# Review of a minibinder against a Ralstonia DUF159 family protein

The starting design was a 93-residue minibinder modelled against a DUF159 family protein from Ralstonia, possibly a single domain of it.

Target sequence: MSGDTGVNPVPVDAIYEPCYESGRNVRHKIWIKGQTEFGIAGIWHTWTSPEGGPPRYAFAMLTLNADDHAIFKRMHKPTNPDGSPKEKRGVVMLARDKWDAWLSCRDPEVARIFLSLYPAELMDAEPAPANPKSGQPRTPPPASGDLF

Starting binder: QDIIRFAPGRLRFDGRTIKSAYEKGDNVYIIFEDGSTQTFPISKYETDVDVELFIENPEDVSEEERKRLKKDAKIALLILLYMIYNGNFKFFQ

Structure prediction before any mutation:
């Protein structure tokens, strides 16, 4: 690993996931109740292509097992292509009021609390058949080191 | 919809800025800007936490580059976990 690495959350208004509970793919919008915006926790990494050009970004979203999470467990297919049961994964979501604490965290006990799935009872999901072109996050990472 | 600008920070550990890192055997080796190193065993810090990679303009990235980026992301995750569990972690210091 070389290049710049960061932990700034990606701001989004929702996560969109396929849901197969009905027997077919019905895209679902997932969000935090009462919040117009929240963050996806992850690790930014930059690199330069061997062909040159400006630095590019990759964002590694943090995921956790979600087999017991009332919302994330509903998403994606129930089985892998080989027919085995599919492990469910959820993304680590950071409520807007936690972003500064995440970025300035000095206490490992607090950091471990951040590395958990957001409580499903504080979240909503609903069918959203309008299909965005990309998965998640909906917005790409920033291209520069400008302060936000 | 809105793009919020992020400043990628450098990860710091015990006042030292990380320059690079690599995996060899069961260990991660961290190389700091001052030339010092830190090592930790992967097996002690691996957890259920994993990564899902998002790449801008993925059609412009070869399969080999994608594999390297995934490997780098997993190394970065292991370093983050190591820092969290050892209590000397400061994201932007």
């Amino acid at each position: 690993m070389s290049g710049d690495t960061g932990v700034n959350p990606v701001p989004v208004d929702a996560i969109y996931e396929p849901c197969y509970e009905s027997g077919r793919n019905v895209r679902h919008k997932i969000w935090i109740k009462g919040q117009t915006e929240f963050g996806i926790a992850g690790i930014w990494h930059t690199w330069t292509s061997p062909e040159g050009g400006p630095p590019r970004y990759a964002f590694a979203m943090l995921t956790l097992n979600a087999d017991d999470h009332a919302i994330f467990k509903r998403m994606h297919k129930p089985t892998n292509p080989d027919g085995s049961p599919k492990e469910k994964r959820g993304v680590v979501m950071l409520a807007r009021d936690k972003w500064d604490a995440w970025l300035s965290c000095r206490d490992p006990e607090v950091a471990r609390i951040f590395l958990s799935l957001y409580p499903a009872e504080l979240m909503d999901a609903e069918p959203a058949p309008a299909n965005p072109k990309s998965g998640q996050p909906r917005t790409p990472p920033p291209a520069s080191g400008d302060l936000f | 919809q809105d793009i919020i600008r992020f400043a990628p920070g450098r990860l710091r550990f015990d006042g030292r800025t990380i320059k690079s890192a690599y995996e060899k055997g069961d260990n991660v080796y961290i190389i700091f800007e001052d030339g010092s190193t830190q090592t930790f065993p992967i097996s002690k810090y691996e957890t259920d936490v994993d990564v899902e990679l998002f790449i801008e303009n993925p059609e412009d990235v070869s399969e080999e580059e994608r594999k390297r980026l995934k490997k780098d992301a997993k190394i970065a995750l292991l370093i983050l976990l190591y820092m969290i569990y050892n209590g000397n972690f400061k994201f932007f210091q």

Binder residues D50 to F54 formed a strand paired with target F59 to T63. The binder's helix lay across target W47, I43, P108 and A111, while its F91 and F92 met target V7 and L103. Its N-terminal strands touched the target's N-terminal stretch.

All structures and binding effects here are model predictions, not experimental findings. Each mutant was built on and compared with the baseline, the best design up to that point.

## 1. K90R

Binder K90 lay against target R106, a like charge. Arginine was predicted to leave binding essentially unchanged and was not kept. It lost the close contact but kept a positive charge near target R106, so any repulsion probably remained.

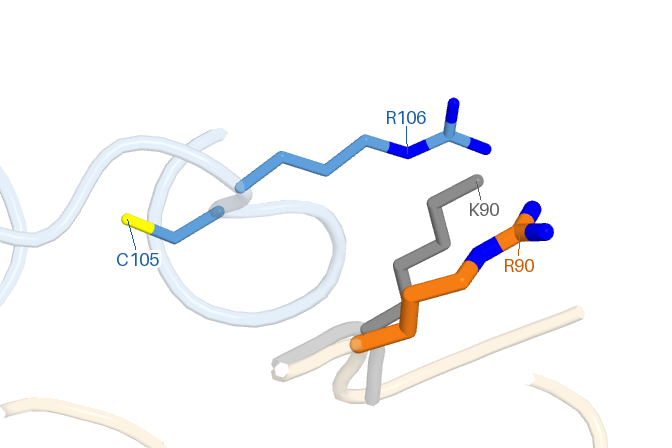
K90R beside target C105 and R106, with the old side chain gray, the new one orange and target residues blue. The close-ups each come from a single predicted structure, whose polar contacts are dashed; the text follows the consensus of the predictions, so the two can differ.

## 2. L11M + S20D + V51E

Binder L11, S20 and V51 touched target T5, S2 and A60, respectively. The mutant was predicted to destabilize the complex and was dropped. The binder shifted, and none of the new residues made more than a glancing contact. Putting a carboxylate at the nonpolar site of V51 may have been costly, though that mutation was not isolated.

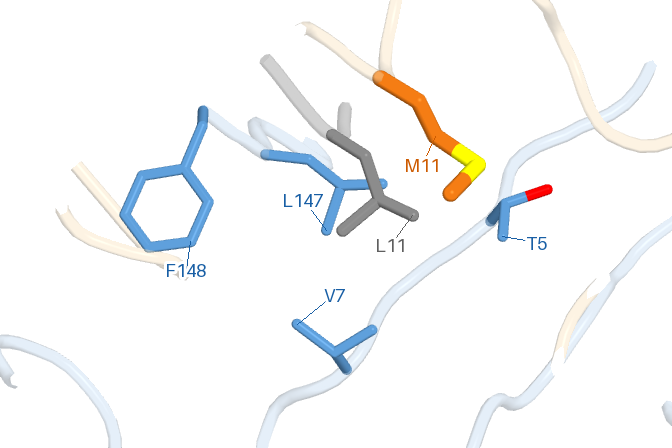
L11M with target T5, V7, L147 and F148.

## 3. E52D + I84V

Binder E52 rested against target M61 and shared a backbone hydrogen bond with it, while binder I84 touched target P108 and A111. Weaker binding was predicted, and the baseline stood. In a shifted pose, D52 kept only the backbone bond and V84 reached only target A111. Shortening both side chains plausibly left less surface buried.

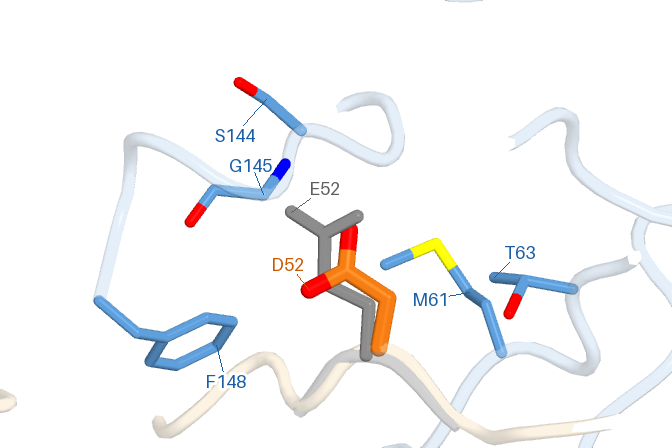
E52D with target M61, T63, S144, G145 and F148.

## 4. F54V + Y85F

Binder F54 bonded to the backbone of target F59 and leaned on target P140 and P141; binder Y85 had no lasting contact. Predicted stability hardly moved, and neither mutation was kept. V54 preserved the backbone bond and traded the prolines for target M61, while F85 reached target R112. The strand pairing apparently did not need an aromatic ring here.

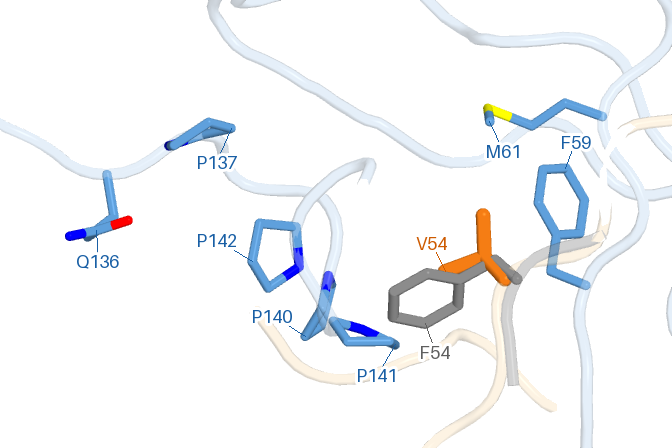
F54V with target F59, M61, Q136, P137 and P140 to P142.

## 5. A21G + E52K

Binder A21 and E52 touched target M1 and M61, respectively, through both side chain and backbone. This mutant was predicted to bind about as tightly as the baseline and was set aside. G21 lost its contact, whereas K52 held target M61 and added target L147 and F148. The effects may have cancelled, or length may matter more than charge at position 52.

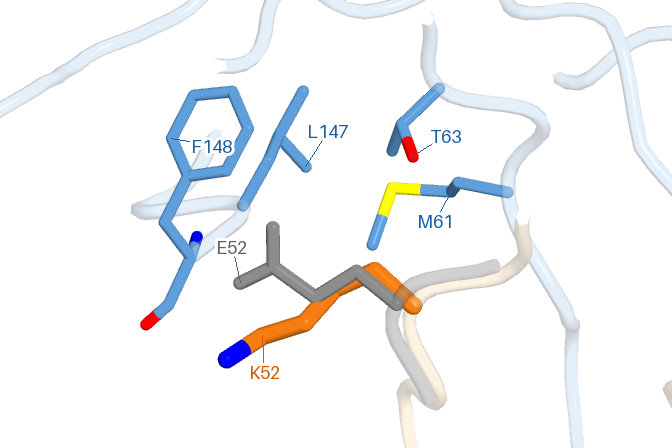
E52K with target M61, T63, L147 and F148.

## 6. E65D

Binder E65 only grazed target W47, S49 and P50. Aspartate had no appreciable effect on predicted binding, so glutamate stayed. D65 and binder V61 settled against target W47 while binder A21 lost packing with target M1, perhaps an even trade.

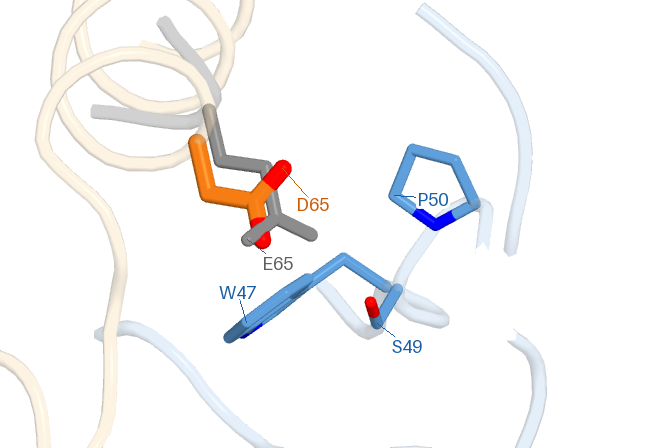
E65D with target W47, S49 and P50.

## 7. L53M + V61W

Binder L53 touched target A60, and binder V61 brushed target W47 and R56. The pair was predicted neither to stabilize nor to destabilize the complex and was not retained. M53 kept its partner, and W61 lay against both of its neighbors. The pose also shifted, exchanging one set of N-terminal contacts for another, which may have masked any local gain.

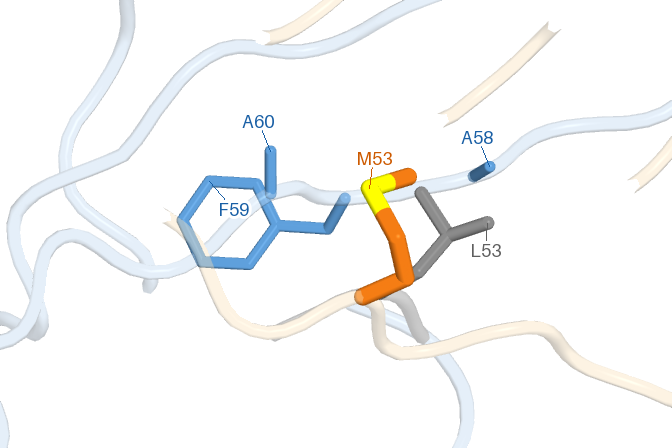
L53M with target A58, F59 and A60.

## 8. Y85H

Binder Y85, on the helix, made no consistent contact with the target. Histidine was predicted to stabilize the complex, and this mutant became the baseline. H85 only skimmed target R112, which does little to explain the gain. Elsewhere, binder G9 gained a backbone bond to target V7 and binder R10 met target W44, so the effect may have been indirect.

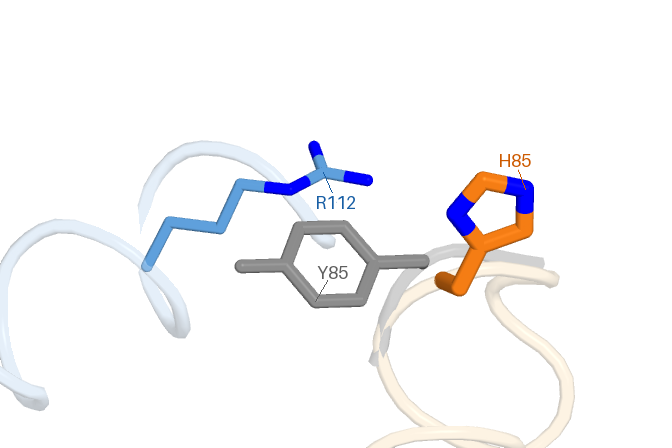
Y85H with target R112.

## 9. D72L + F89Y

Binder D72, on the helix, touched target M1 and hydrogen-bonded to its backbone. Binder F89, in the last strand, lay against target C105 and R106. The mutant was predicted to bind more tightly, and both mutations were carried forward.

Y89 hydrogen-bonded to the backbone of target W102, paired backbones with target C105 and touched target A111. L72 only brushed target M1 and H45. The pose shifted, bringing the binder's first strand alongside target T5. Tyrosine's hydroxyl offers a plausible reason for the gain, as it adds a polar anchor to a nonpolar ring, but the two mutations were not separated.

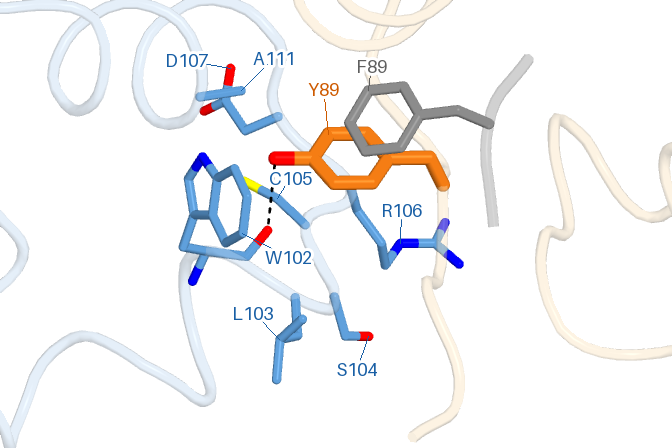
F89Y with target W102 to D107 and A111.

## 10. L53R + F54L

Binder L53 touched target A60. Binder F54 paired with the backbone of target F59 and contacted target Y57, P140 and P141. The prediction was for much weaker binding, and both mutations were discarded. R53 formed a salt bridge with target E17, but L54 now met target A60 and binder I55 took over the bond to target F59. The strand seems to have slipped out of register, perhaps to keep arginine out of a nonpolar site.

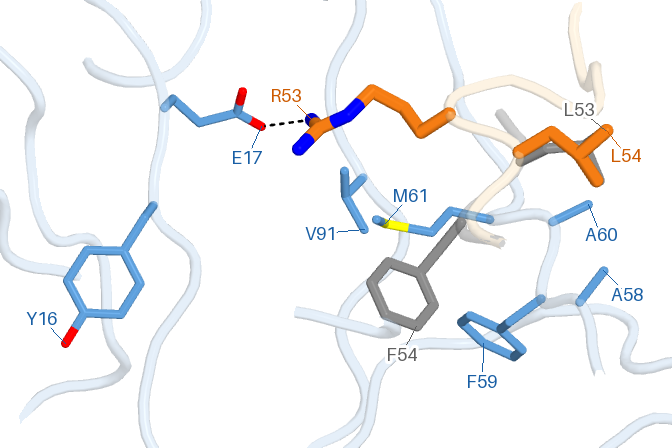
L53R and F54L with target Y16, E17, A58 to M61 and V91.

## 11. D60E + L80F + K90A

Binder D60 was linked to target R56 by a hydrogen bond involving the backbone. Binder L80 sat among target V7, I43 and L62, and binder K90 touched target S104. The combination was predicted to destabilize the complex strongly and was rejected. E60 added a salt bridge to target R56 and A90 kept its contact, but F80 left leucine's partners for target W102. A poor fit of the rigid ring is the likeliest cause, though it was not tested alone.

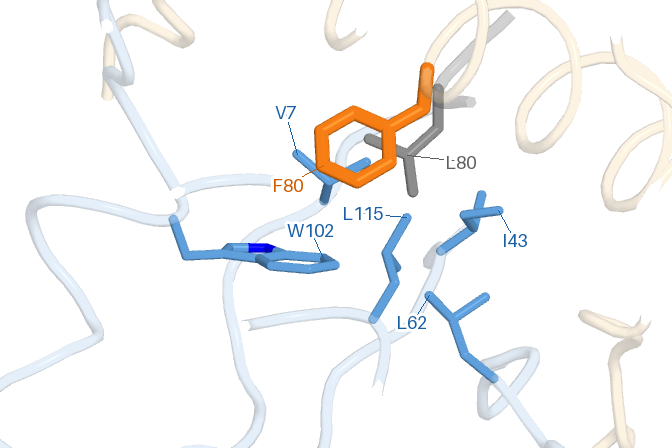
L80F with target V7, I43, L62, W102 and L115.

## 12. V49S + E56K

Binder V49 rested on target L62 and L64. Binder E56 paired with the backbone of target Y57 and touched both that residue and target P140. The mutant was predicted to bind more weakly, leaving the baseline in place. S49 made only marginal contacts, and K56 kept target Y57 but lost P140. Serine probably covered the two leucines poorly, and a lysine close to target R56 may have added repulsion.

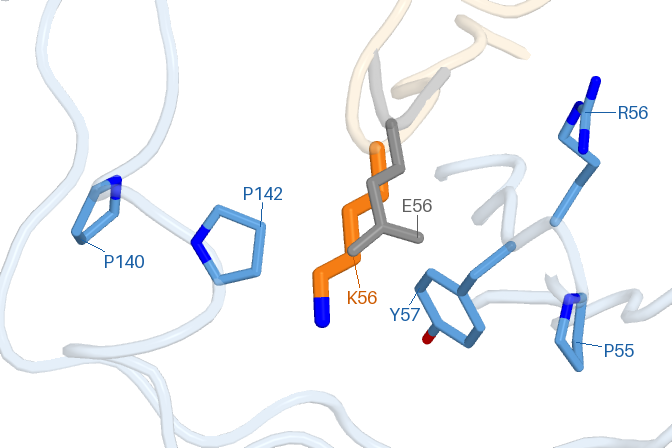
E56K with target P55, R56, Y57, P140 and P142.

## 13. E52D + E56N + Y89F

Binder E52 and E56 paired with target M61 and Y57, and binder Y89 bonded to target W102 and C105. A large destabilization was predicted, so none of these mutations was kept. D52 and N56 held their backbone pairings, although N56 lost target P140. F89 lost both hydrogen bonds and its contact with target A111. This again suggested a role for the hydroxyl, but E52D had also appeared in an earlier weakened mutant.

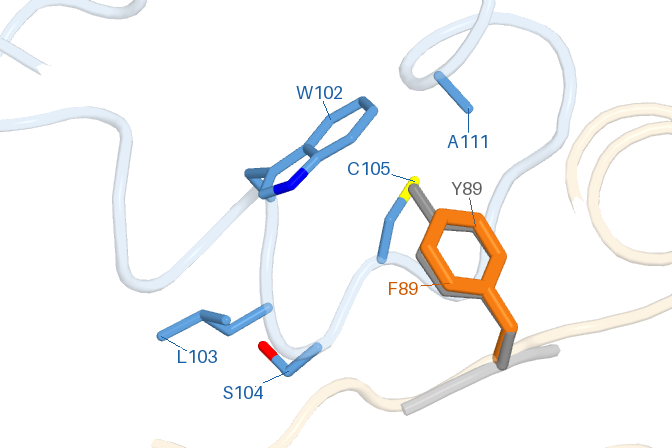
Y89F with target W102 to C105 and A111.

## 14. A7K + H85Y + N86M

Binder A7 nestled against target D4 and W44 and bonded to the backbone of target T5. Binder H85 and N86 lightly touched target P108, with H85 also near target R112. Binding was predicted to be far weaker, and the mutant was dropped. K7 kept only target D4, while Y85 and M86 had no persistent contacts. Lysine may have been too large for the site, and the mutant also undid the favorable Y85H.

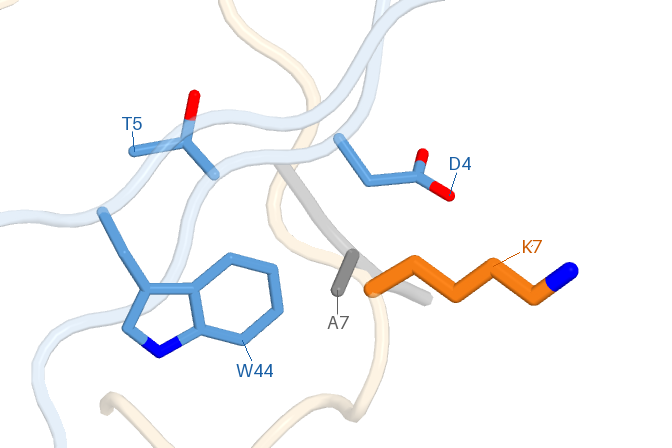
A7K with target D4, T5 and W44.

## 15. V61L

Binder V61, in the loop before the helix, lay against target W47. Leucine was predicted to destabilize the complex, so valine remained. L61 added contact with target R56, but binder E65 lost its hydrogen bond to target W47, and other contacts lapsed farther away. Bulk alone is a doubtful explanation, since tryptophan had been tolerated alongside L53M on an earlier baseline.

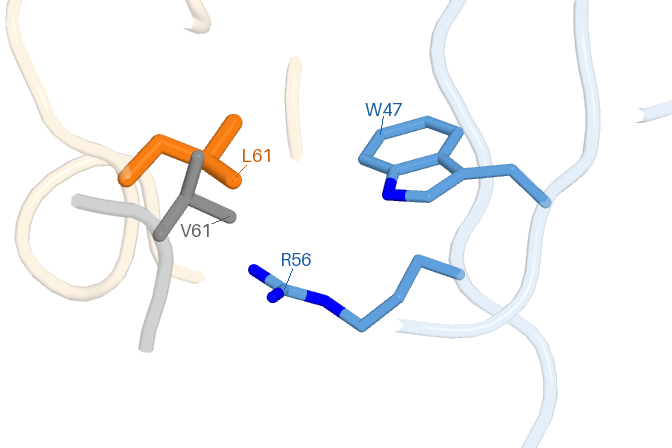
V61L with target W47 and R56.

## 16. V51L + D60E + A73L

Binder V51 touched target A60, binder D60 bonded to target R56, and binder A73 scarcely reached target I43 and A60. Tighter binding was predicted, and the mutant became the baseline. L51 extended to target L62, L73 made firm contact with target I43 and A60, and E60 kept the existing bond. The leucines probably filled spare room over the target's nonpolar strands, although no mutation can be credited individually.

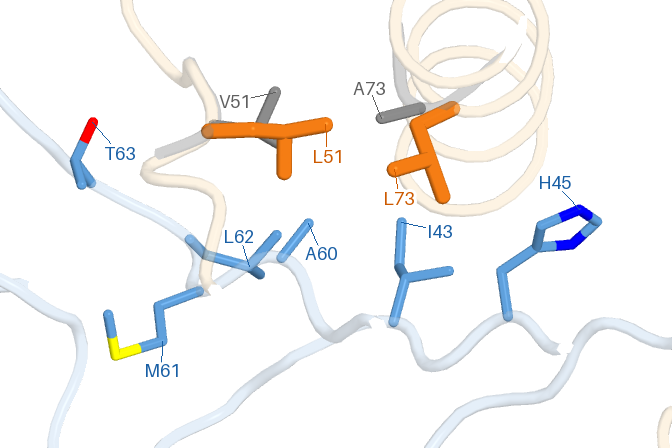
V51L and A73L with target I43, H45 and A60 to T63.

## 17. A7F

Binder A7 still touched target D4 and W44 and paired with target T5. Phenylalanine was predicted to destabilize the complex severely and was not adopted. F7 kept target T5 and W44 but lost D4, and neighboring N-terminal contacts rearranged. Together with the A7K mutant, this suggested that the site suits a small side chain.

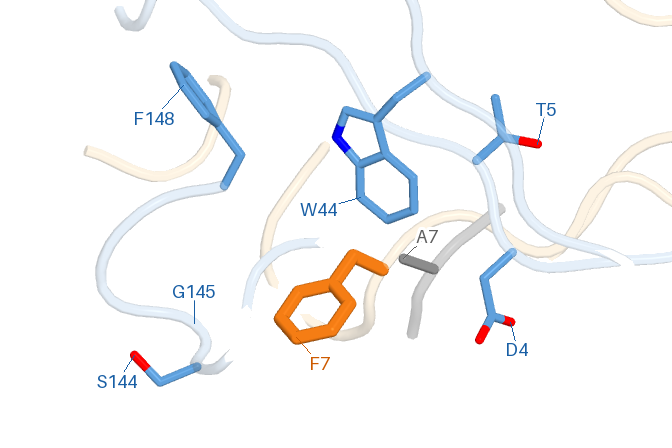
A7F with target D4, T5, W44, S144, G145 and F148.

## The final design

The best design was mutant 16, carrying V51L + D60E + D72L + A73L + Y85H + F89Y. It was predicted to bind much more tightly than the starting design, with a confidently modelled interface.

Final binder: QDIIRFAPGRLRFDGRTIKSAYEKGDNVYIIFEDGSTQTFPISKYETDVDLELFIENPEEVSEEERKRLKKLLKIALLILLYMIHNGNYKFFQ

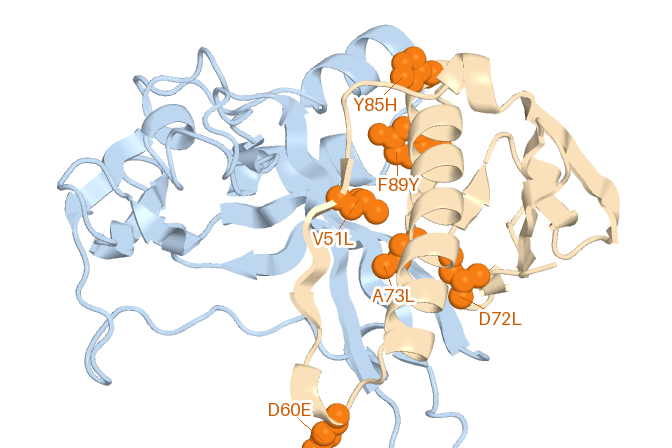
The final complex, with the target pale blue, the binder pale orange and side chains that differ from the start as orange spheres.

## What this target wants

The predictions favored backbone pairing in three regions: binder 50 to 56 along target Y57 to T63, binder 5 to 7 at target T5, and binder 88 to 91 along target L103 to R106. They also favored aliphatic side chains over target I43, A60, L62 and L64, supplied by binder V49, L51, L53, L73 and L80.

Elsewhere on the binder, the preferred residues were alanine at 7, valine rather than leucine at 61, and histidine rather than tyrosine at 85, each supported by a single mutation. Tyrosine at 89, bonded to the backbone of target W102, was supported by combined mutants.

The clearest thing to avoid was bulk at position 7. Combined mutants also argued against charges at 51 or 53, serine at 49, aspartate at 52 and phenylalanine at 80. New salt bridges did not rescue predicted binding when strand register or nonpolar packing was disturbed.